# Mutations in a Helical Binder for the Ribonuclease P Protein Component

The target is the ribonuclease P protein component from Betaproteobacteria.

Target sequence: MAVAGVDLGFRSEHRLRKTDEFSSVFAFRKTLRGKHFNLLHRPNSAATARIGLVIAKKFVRSAVNRNLIRRIVRESFRLSRSKLPQSDIVVRVSVRMDTPDRHVLRAEIDELFARLT

Starting binder sequence, the first template: MNKLSEEERKEIEKEAKKFTKTIIENGIPAIEAYAFLEDIFYDDELPDKKELAKYEKLAKIILKLYKENQ

Predicted structure:
């Protein structure tokens, strides 16, 4: 009996997983600005675009809301990834959000990713 | 084997110092540096004990270095 589809790995090839990967993007200083998000990016030597998120508690106090924003951004990235350049991307929340609007945030991040293509 | 080896601890200390220096030089406040760690180590899947130990050590060193730079 085999358990189909179970992957016990906790990291994907599409995520930034080390602190130096994050800091390298910030030091490169390439930024696309949205109303709620800044999208920082840097060309990489990996096979694909990779993403990390910066959602400080100062801007989004609720863990439920931080996880909601994470899901919104990661889903948009997943759908956009094949069109994105081979770059490391950091999506940084830049304004306080007490009640995130799913529709507004999704439209914004979709547009930001489209600007990288 | 849940604990970090000495080699892993040394690498984490080196990583934390380099990361913190770069982030401070770019004007990133400590609370956003912790947000990086939250993203790296938070997953919808079961956490790995070794990864949690790495997270805890990185956070401790970053906090110490930011306090020293105030």

All structures and binding outcomes reported here were computed by models; none was measured in an experiment.

## Trial 1: T22I

The first mutation was T to I at position 22, in the binder's first helix. T22 packed against S23 of the target.

Under T22I, predicted affinity for the target held steady, and the template kept T22. I22 rested on the same target serine. Elsewhere, binder E15 lost a hydrogen bond to the backbone of target T19, and binder N26 lost one to target R29. The added nonpolar bulk probably gained little beside a small, polar serine.

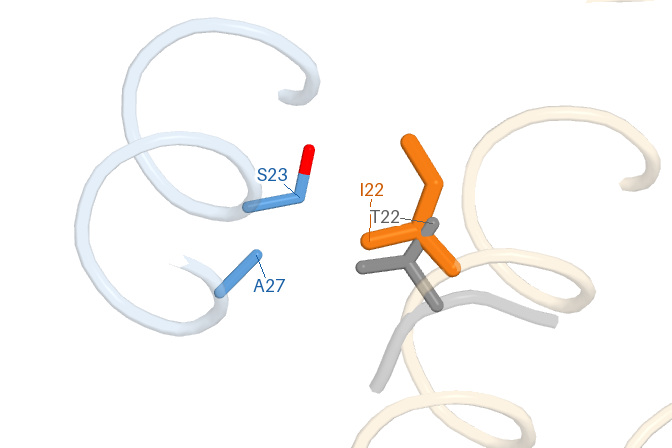
Close-up of T22I near target residues S23 and A27, with the old side chain in gray, the new one in orange and the target's residues in blue. In every panel, a dashed line is a polar contact in that particular model; the text counts only contacts that most of the models share.

## Trial 2: D39R

The next mutation was D to R at position 39, in the binder's second helix. D39 formed salt bridges with target R70 and R74, and its side chain hydrogen-bonded to the backbone of target L53. Its own backbone hydrogen-bonded to target R15, and it packed against F22, G52 and L53 of the target.

In silico, the D39R variant's affinity declined greatly relative to the template, which kept D39. The model could not place the mutated complex reliably, so no new contacts can be read from it. The likely reason is charge: arginine would set a positive group among the target's own arginines.

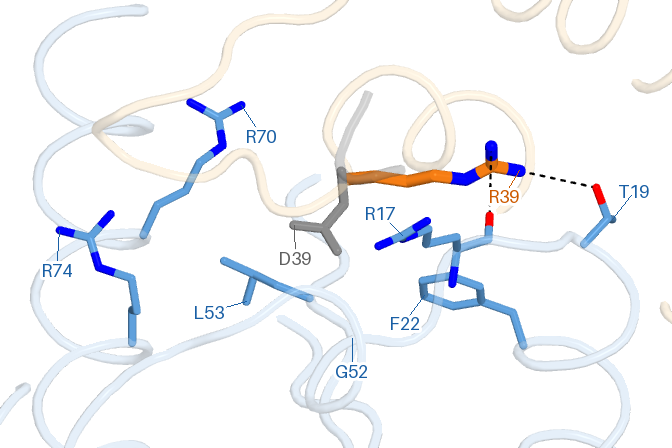
Close-up of D39R, with target residues R17, T19, F22, G52, L53, R70 and R74 drawn.

## Trial 3: A35M

Position 35, also in helix 2, was changed from A to M. A35 packed against V54, I55 and A56 of the target.

With A35M in place, the target was predicted to be engaged less well than by the template, and A35 was retained. Here too the modelled pose was too uncertain to yield contacts. Methionine is nonpolar like alanine but much larger, so the site may lack room for it.

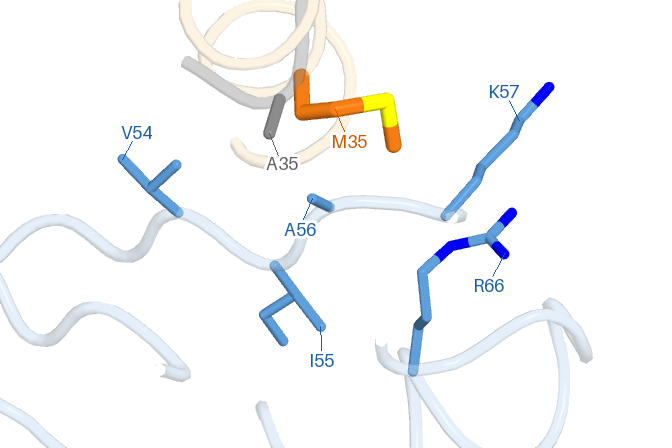
Close-up of A35M, with target residues V54, I55, A56, K57 and R66 drawn.

## Trial 4: I31S

This mutation was I to S at position 31, near the start of helix 2. I31 packed against target K58, a charged loop residue.

Following I31S, predicted binding to the target was greatly enhanced, and the variant became the template. S31 still packed against K58 and also hydrogen-bonded to it. Binder N26 gained packing against target F26, while binder E15 lost its hydrogen bond to the backbone of target T19. A small polar side chain probably suits the lysine better than a greasy one.

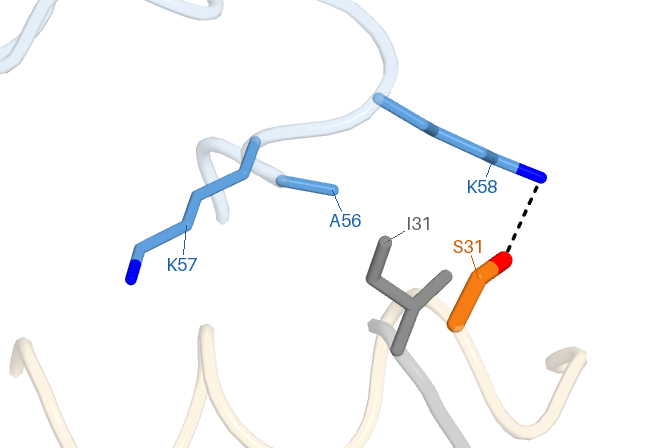
Close-up of I31S, with target residues A56, K57 and K58 drawn.

## Trial 5: A30L

Position 30, at the start of helix 2, was changed from A to L. A30 made no lasting contact with the target.

Within the binder, the A30L change was predicted to decrease affinity for the target, and A30 stayed in the template. L30 made no lasting contact either, but the binder's pose shifted. Binder K18 gained a salt bridge with target D20, F19 traded target S23 for F22, and N26 traded its contacts with target F26 and R29 for packing against A27. The larger side chain may have disturbed the binder's placement, though the contacts do not establish this.

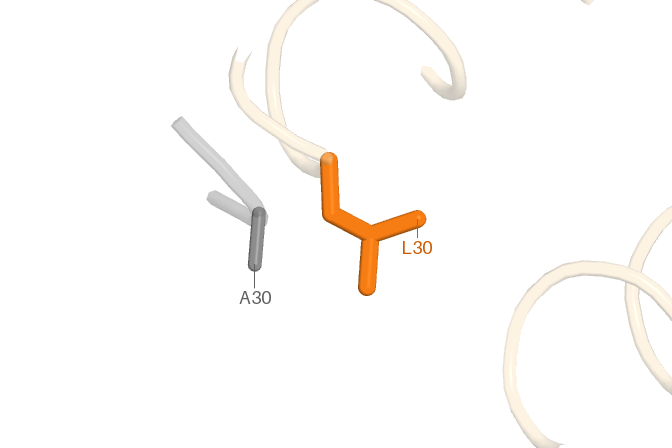
Close-up of A30L, where no target residue is close enough to be drawn.

## Trial 6: F36W

The mutation at position 36, in helix 2, was F to W. F36 packed against F22, F26 and V54 of the target.

Under F36W, predicted affinity for the target went down sharply, and F36 was kept. The pose shifted, and W36 packed against target R17, K18, T19 and F22 instead. Binder S31 lost both its packing and its hydrogen bond to target K58. Tryptophan is probably too large for the nonpolar site that phenylalanine had occupied.

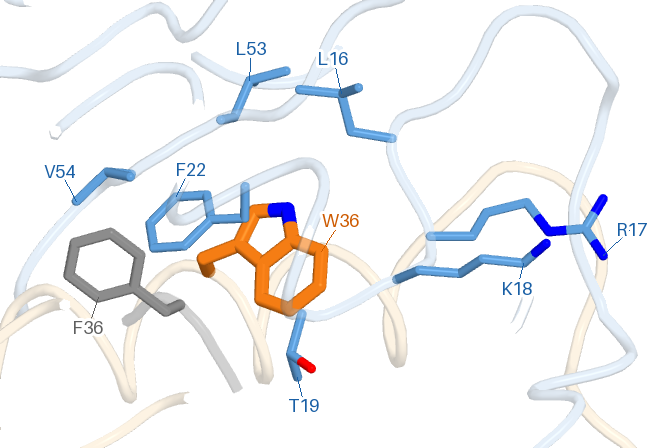
Close-up of F36W, with target residues L16, R17, K18, T19, F22, L53 and V54 drawn.

## Trial 7: A35G

Position 35 was mutated again, this time from A to G. In the template, A35 still packed against target V54, I55 and A56.

In silico, the A35G variant's affinity declined greatly relative to the template, and A35 was retained. G35 had only marginal contact with target L53, V54 and R70. Binder E32 also lost its packing and salt bridge with target K58, and binder N26 its packing against target F26. Glycine has no side chain to fill the space that alanine's methyl group occupied, which may account for part of the loss.

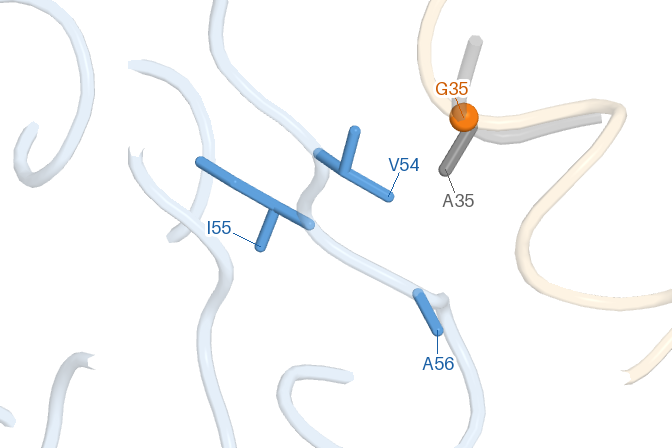
Close-up of A35G, with target residues V54, I55 and A56 drawn.

## Trial 8: L37T

This mutation was L to T at position 37, in helix 2. L37 had only slight contact with target T19.

With L37T in place, the target was predicted to be engaged far less well than by the template, so L37 remained. T37 made no lasting contact and the pose shifted. Binder F36 left target F26 and V54 for T19, and binder D39 lost its packing against target F22. Binder I23 gained packing against target F26, and binder Y55 a hydrogen bond to the backbone of target R17. The direct contacts at position 37 are too few to explain so large a drop.

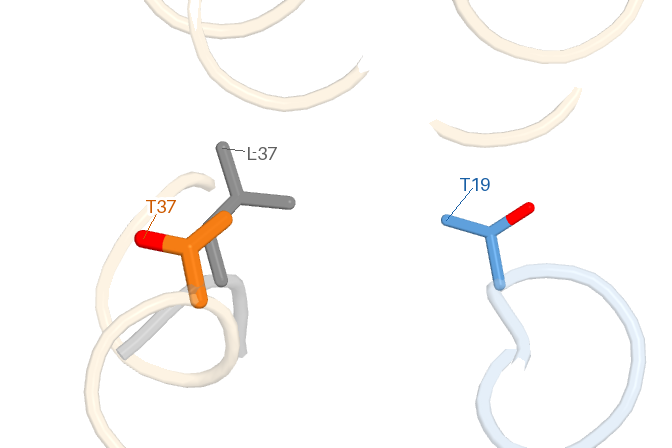
Close-up of L37T, with target residue T19 drawn.

## Trial 9: E38L

Position 38, in helix 2, was changed from E to L. E38 formed salt bridges with target R66 and R70.

Following E38L, predicted binding to the target was greatly reduced, and E38 was kept. L38 made no lasting contact with the target. Binder S31 also lost its contacts with target K58, and binder E32 its packing against target A56. Leucine carries no charge to pair with the two arginines, which probably contributed to the decline.

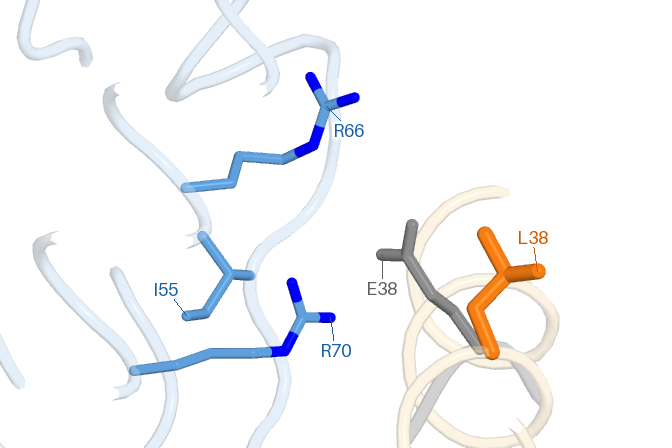
Close-up of E38L, with target residues I55, R66 and R70 drawn.

## Trial 10: F41P

The mutation at position 41, in helix 2, was F to P. F41 had only slight contact with target R11.

Within the binder, the F41P change was predicted to decrease affinity for the target greatly, and F41 stayed. P41 made no lasting contact, and the pose shifted. Binder F36 moved from target F26 and V54 to T19, binder D39 lost packing against target F22, and binder E38 gained a salt bridge with target K57. Proline disrupts helices, so the damage probably came through the binder's own shape.

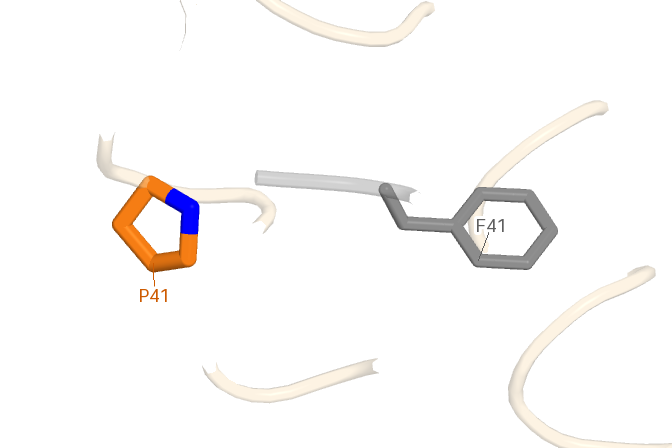
Close-up of F41P, with the old binder laid onto the new pose and no target residue close enough to be drawn.

## Trial 11: D43G

Position 43, in the loop after helix 2, was changed from D to G. In the template, D43 packed against target R11 and formed a salt bridge with it.

Under D43G, predicted affinity for the target went up, and the variant became the template. The salt bridge disappeared, but the backbone of G43 hydrogen-bonded to target R74, and the backbone of binder I40 to target R15. Glycine's small size and flexibility may suit this loop, and here they appear to outweigh the lost charge pair.

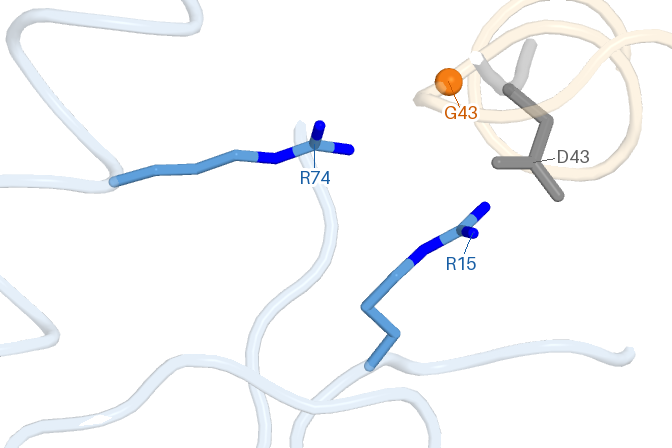
Close-up of D43G, with the old binder laid onto the new pose and target residues R15 and R74 drawn.

## Trial 12: L37F

Position 37 was mutated again, from L to F. L37 still had only slight contact with target T19.

In silico, the L37F variant's affinity declined greatly relative to the template, which kept L37. F37 packed against T19, and binder Y55 gained a hydrogen bond to the backbone of target R17. In exchange, binder A35 lost packing against target A56, D39 against F22, and I40 against K18. The larger aromatic ring may have displaced these neighbors.

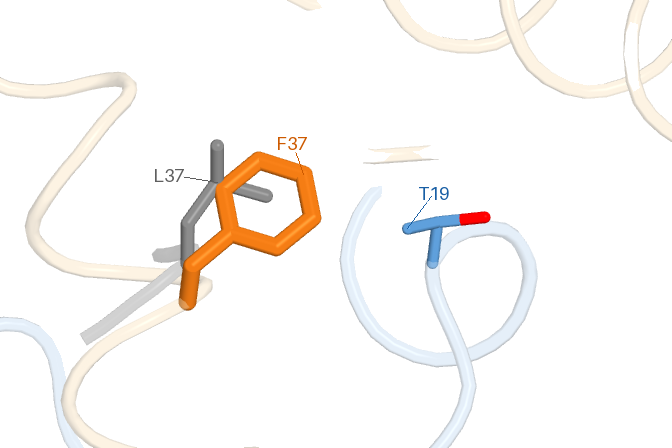
Close-up of L37F, with target residue T19 drawn.

## Trial 13: E32L

This mutation was E to L at position 32, in helix 2. E32 formed salt bridges with target K58 and R92 and packed against A56 and K58.

With E32L in place, the target was predicted to be engaged far less well than by the template, and E32 was retained. L32 packed against target V54 and R92. Binder S31 lost its hydrogen bond to target K58, and the backbone of binder I40 its hydrogen bond to target R15. Nonpolar packing probably could not replace the lost charge pairing.

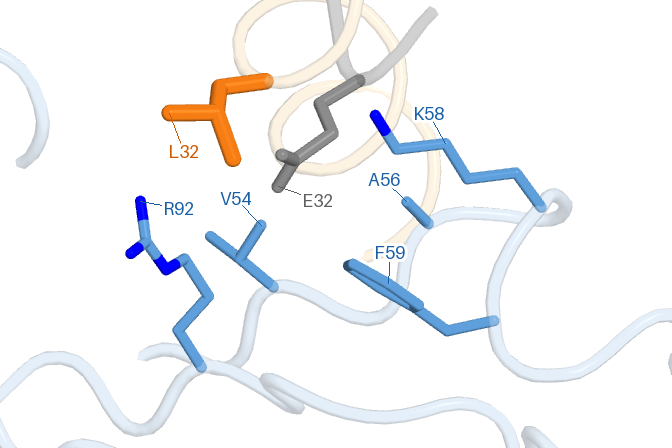
Close-up of E32L, with target residues V54, A56, K58, F59 and R92 drawn.

## Trial 14: N26L

Position 26, in helix 1, was changed from N to L. N26 packed against target F26 and hydrogen-bonded to target R29.

Following N26L, predicted binding to the target was greatly reduced, and N26 was kept. L26 packed against target F26 and A27 but could not hydrogen-bond to R29 through its side chain. Binder S31 and E32 also lost contacts with target K58. The loss of polarity beside an arginine is a likely factor.

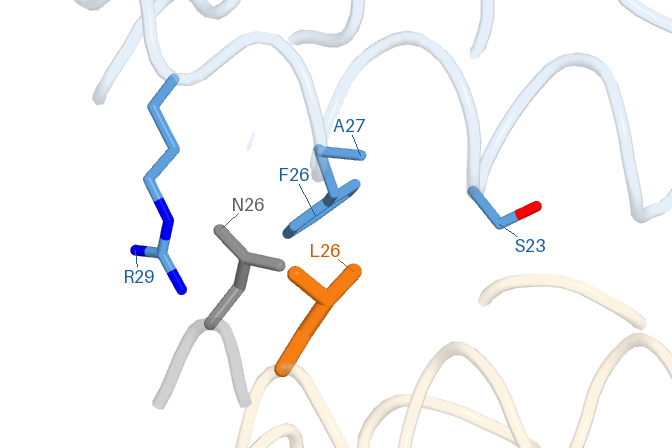
Close-up of N26L, with target residues S23, F26, A27 and R29 drawn.

## Trial 15: D44E

The mutation at position 44, in the loop after helix 2, was D to E. D44 packed against target R15 and formed a salt bridge with it.

Within the binder, the D44E change was predicted to decrease affinity for the target, and D44 stayed. E44 had only marginal contact with target F10 and R15. Since the charge is unchanged, the longer side chain is the probable cause.

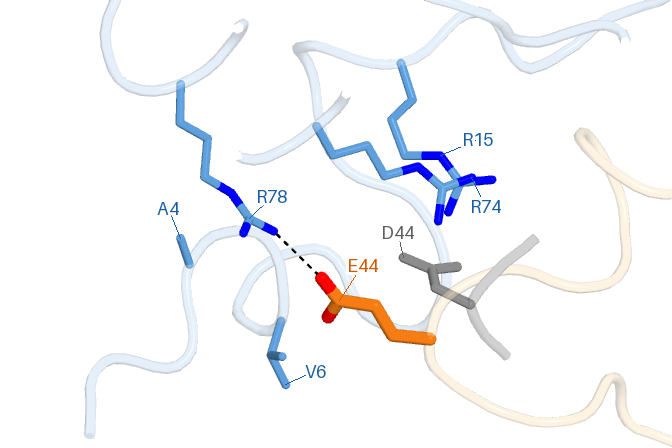
Close-up of D44E, with target residues A4, V6, R15, R74 and R78 drawn.

## Trial 16: E15R

Position 15, in helix 1, was changed from E to R. E15 packed against target T19 and hydrogen-bonded to it.

Under E15R, predicted affinity for the target went down sharply, and E15 was retained. R15 of the binder had only marginal contact with target K18 and T19. Reversing the charge beside a lysine was probably unfavorable.

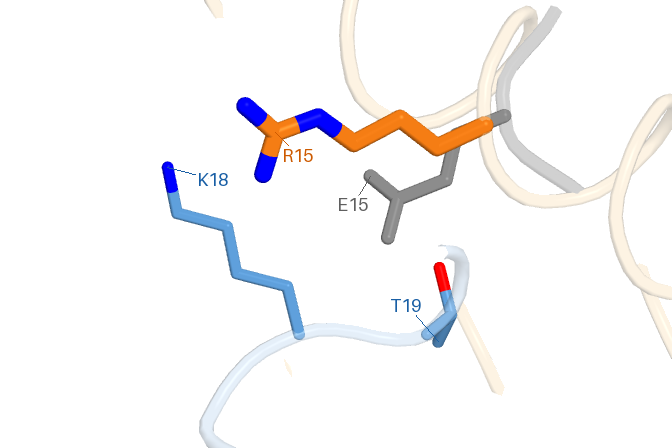
Close-up of E15R, with target residues K18 and T19 drawn.

## Trial 17: S31H

Position 31 was mutated again, from S to H. S31 packed against target K58 and hydrogen-bonded to it.

In silico, the S31H variant's affinity declined greatly relative to the template, and S31 was kept. H31 still packed against K58 but lost the hydrogen bond, and binder E32 lost its packing and salt bridge with the same lysine. Histidine is also polar, so its greater size may be what the site tolerates poorly.

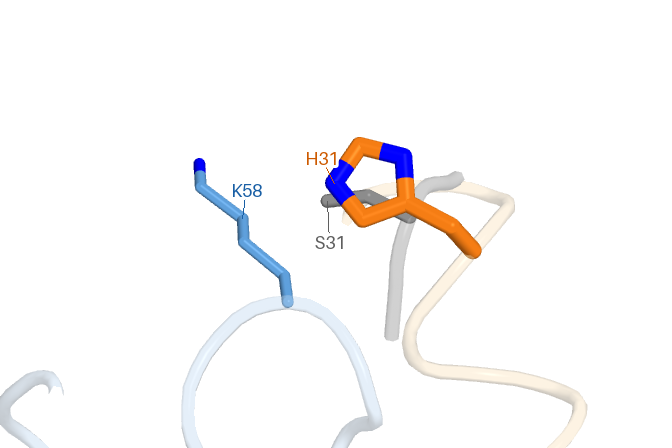
Close-up of S31H, with target residue K58 drawn.

## Trial 18: G43Q

Position 43 was changed from G to Q. The backbone of G43 hydrogen-bonded to target R74.

With G43Q in place, the target was predicted to be engaged less well than by the template, so G43 remained. Q43 packed against target R15 and hydrogen-bonded to it, but the contact with R74 was lost. As with the earlier aspartate, a side-chain contact with an arginine did not match glycine, perhaps because the loop favors a small, flexible residue.

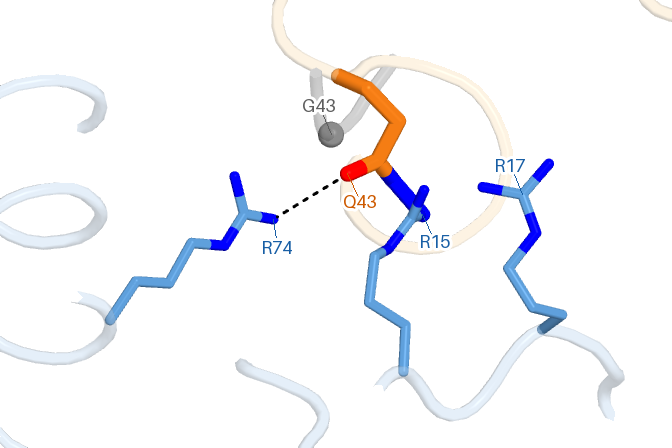
Close-up of G43Q, with target residues R15, R17 and R74 drawn.

## Trial 19: F36V

Position 36 was mutated again, from F to V. F36 packed against target F22, F26 and V54.

Following F36V, predicted binding to the target was enhanced, and the variant became the template. V36 kept its packing against F22 and F26 but not V54. Binder E32 moved from target A56 and K58 to V54 and R92, and binder I23 gained packing against target S23. Binder S31 lost its hydrogen bond to target K58. A smaller nonpolar side chain probably fits this site better.

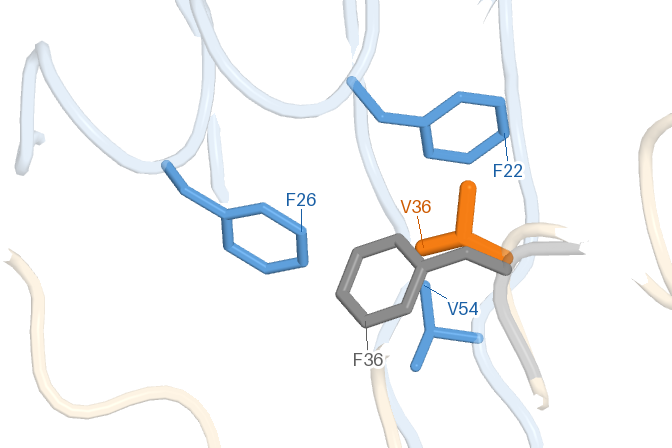
Close-up of F36V, with target residues F22, F26 and V54 drawn.

## Final design

The overall best design carried I31S, F36V and D43G, and its predicted affinity was far above that of the starting binder.

Final binder sequence: MNKLSEEERKEIEKEAKKFTKTIIENGIPASEAYAVLEDIFYGDELPDKKELAKYEKLAKIILKLYKENQ

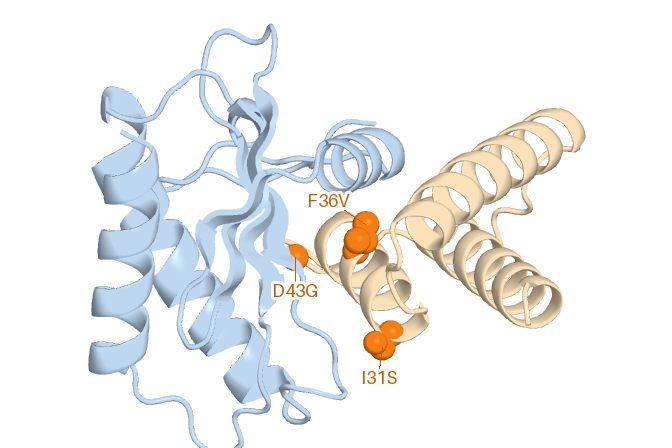
The whole final complex, with the target in pale blue, the binder in pale orange and the side chains that differ from the start as orange spheres.

## What this target wants from a binder

The predictions favor acidic side chains on helix 2 facing the target's basic residues: E32 toward R92, E38 toward R66 and R70, and D39 toward R70 and R74. Replacing any of them with leucine or arginine was predicted to be costly. In the following loop, D44 pairs with target R15, and even the longer glutamate was predicted to be worse.

The nonpolar positions appear sensitive to size. Position 35 favors alanine over both glycine and methionine. Position 36, against target F22 and F26, favors valine over phenylalanine, and phenylalanine over tryptophan. Position 37 favors leucine over threonine and phenylalanine, although its contacts do not fully show why.

Beside target K58, position 31 favors small, polar serine over isoleucine or histidine. The hydrogen bond to K58 seems dispensable, since it was absent from the final design. At position 43, glycine was favored over aspartate and glutamine, although both of those side chains reached target arginines.

On helix 1, the predictions favor keeping E15 near target T19 and N26 near target R29, while position 22 tolerates either threonine or isoleucine. What to avoid is added positive charge near the target's basic surface, leucine in place of polar contacts, proline at position 41 and extra bulk at position 30. Most of these lessons rest on one or two substitutions per position, so they are guides rather than rules.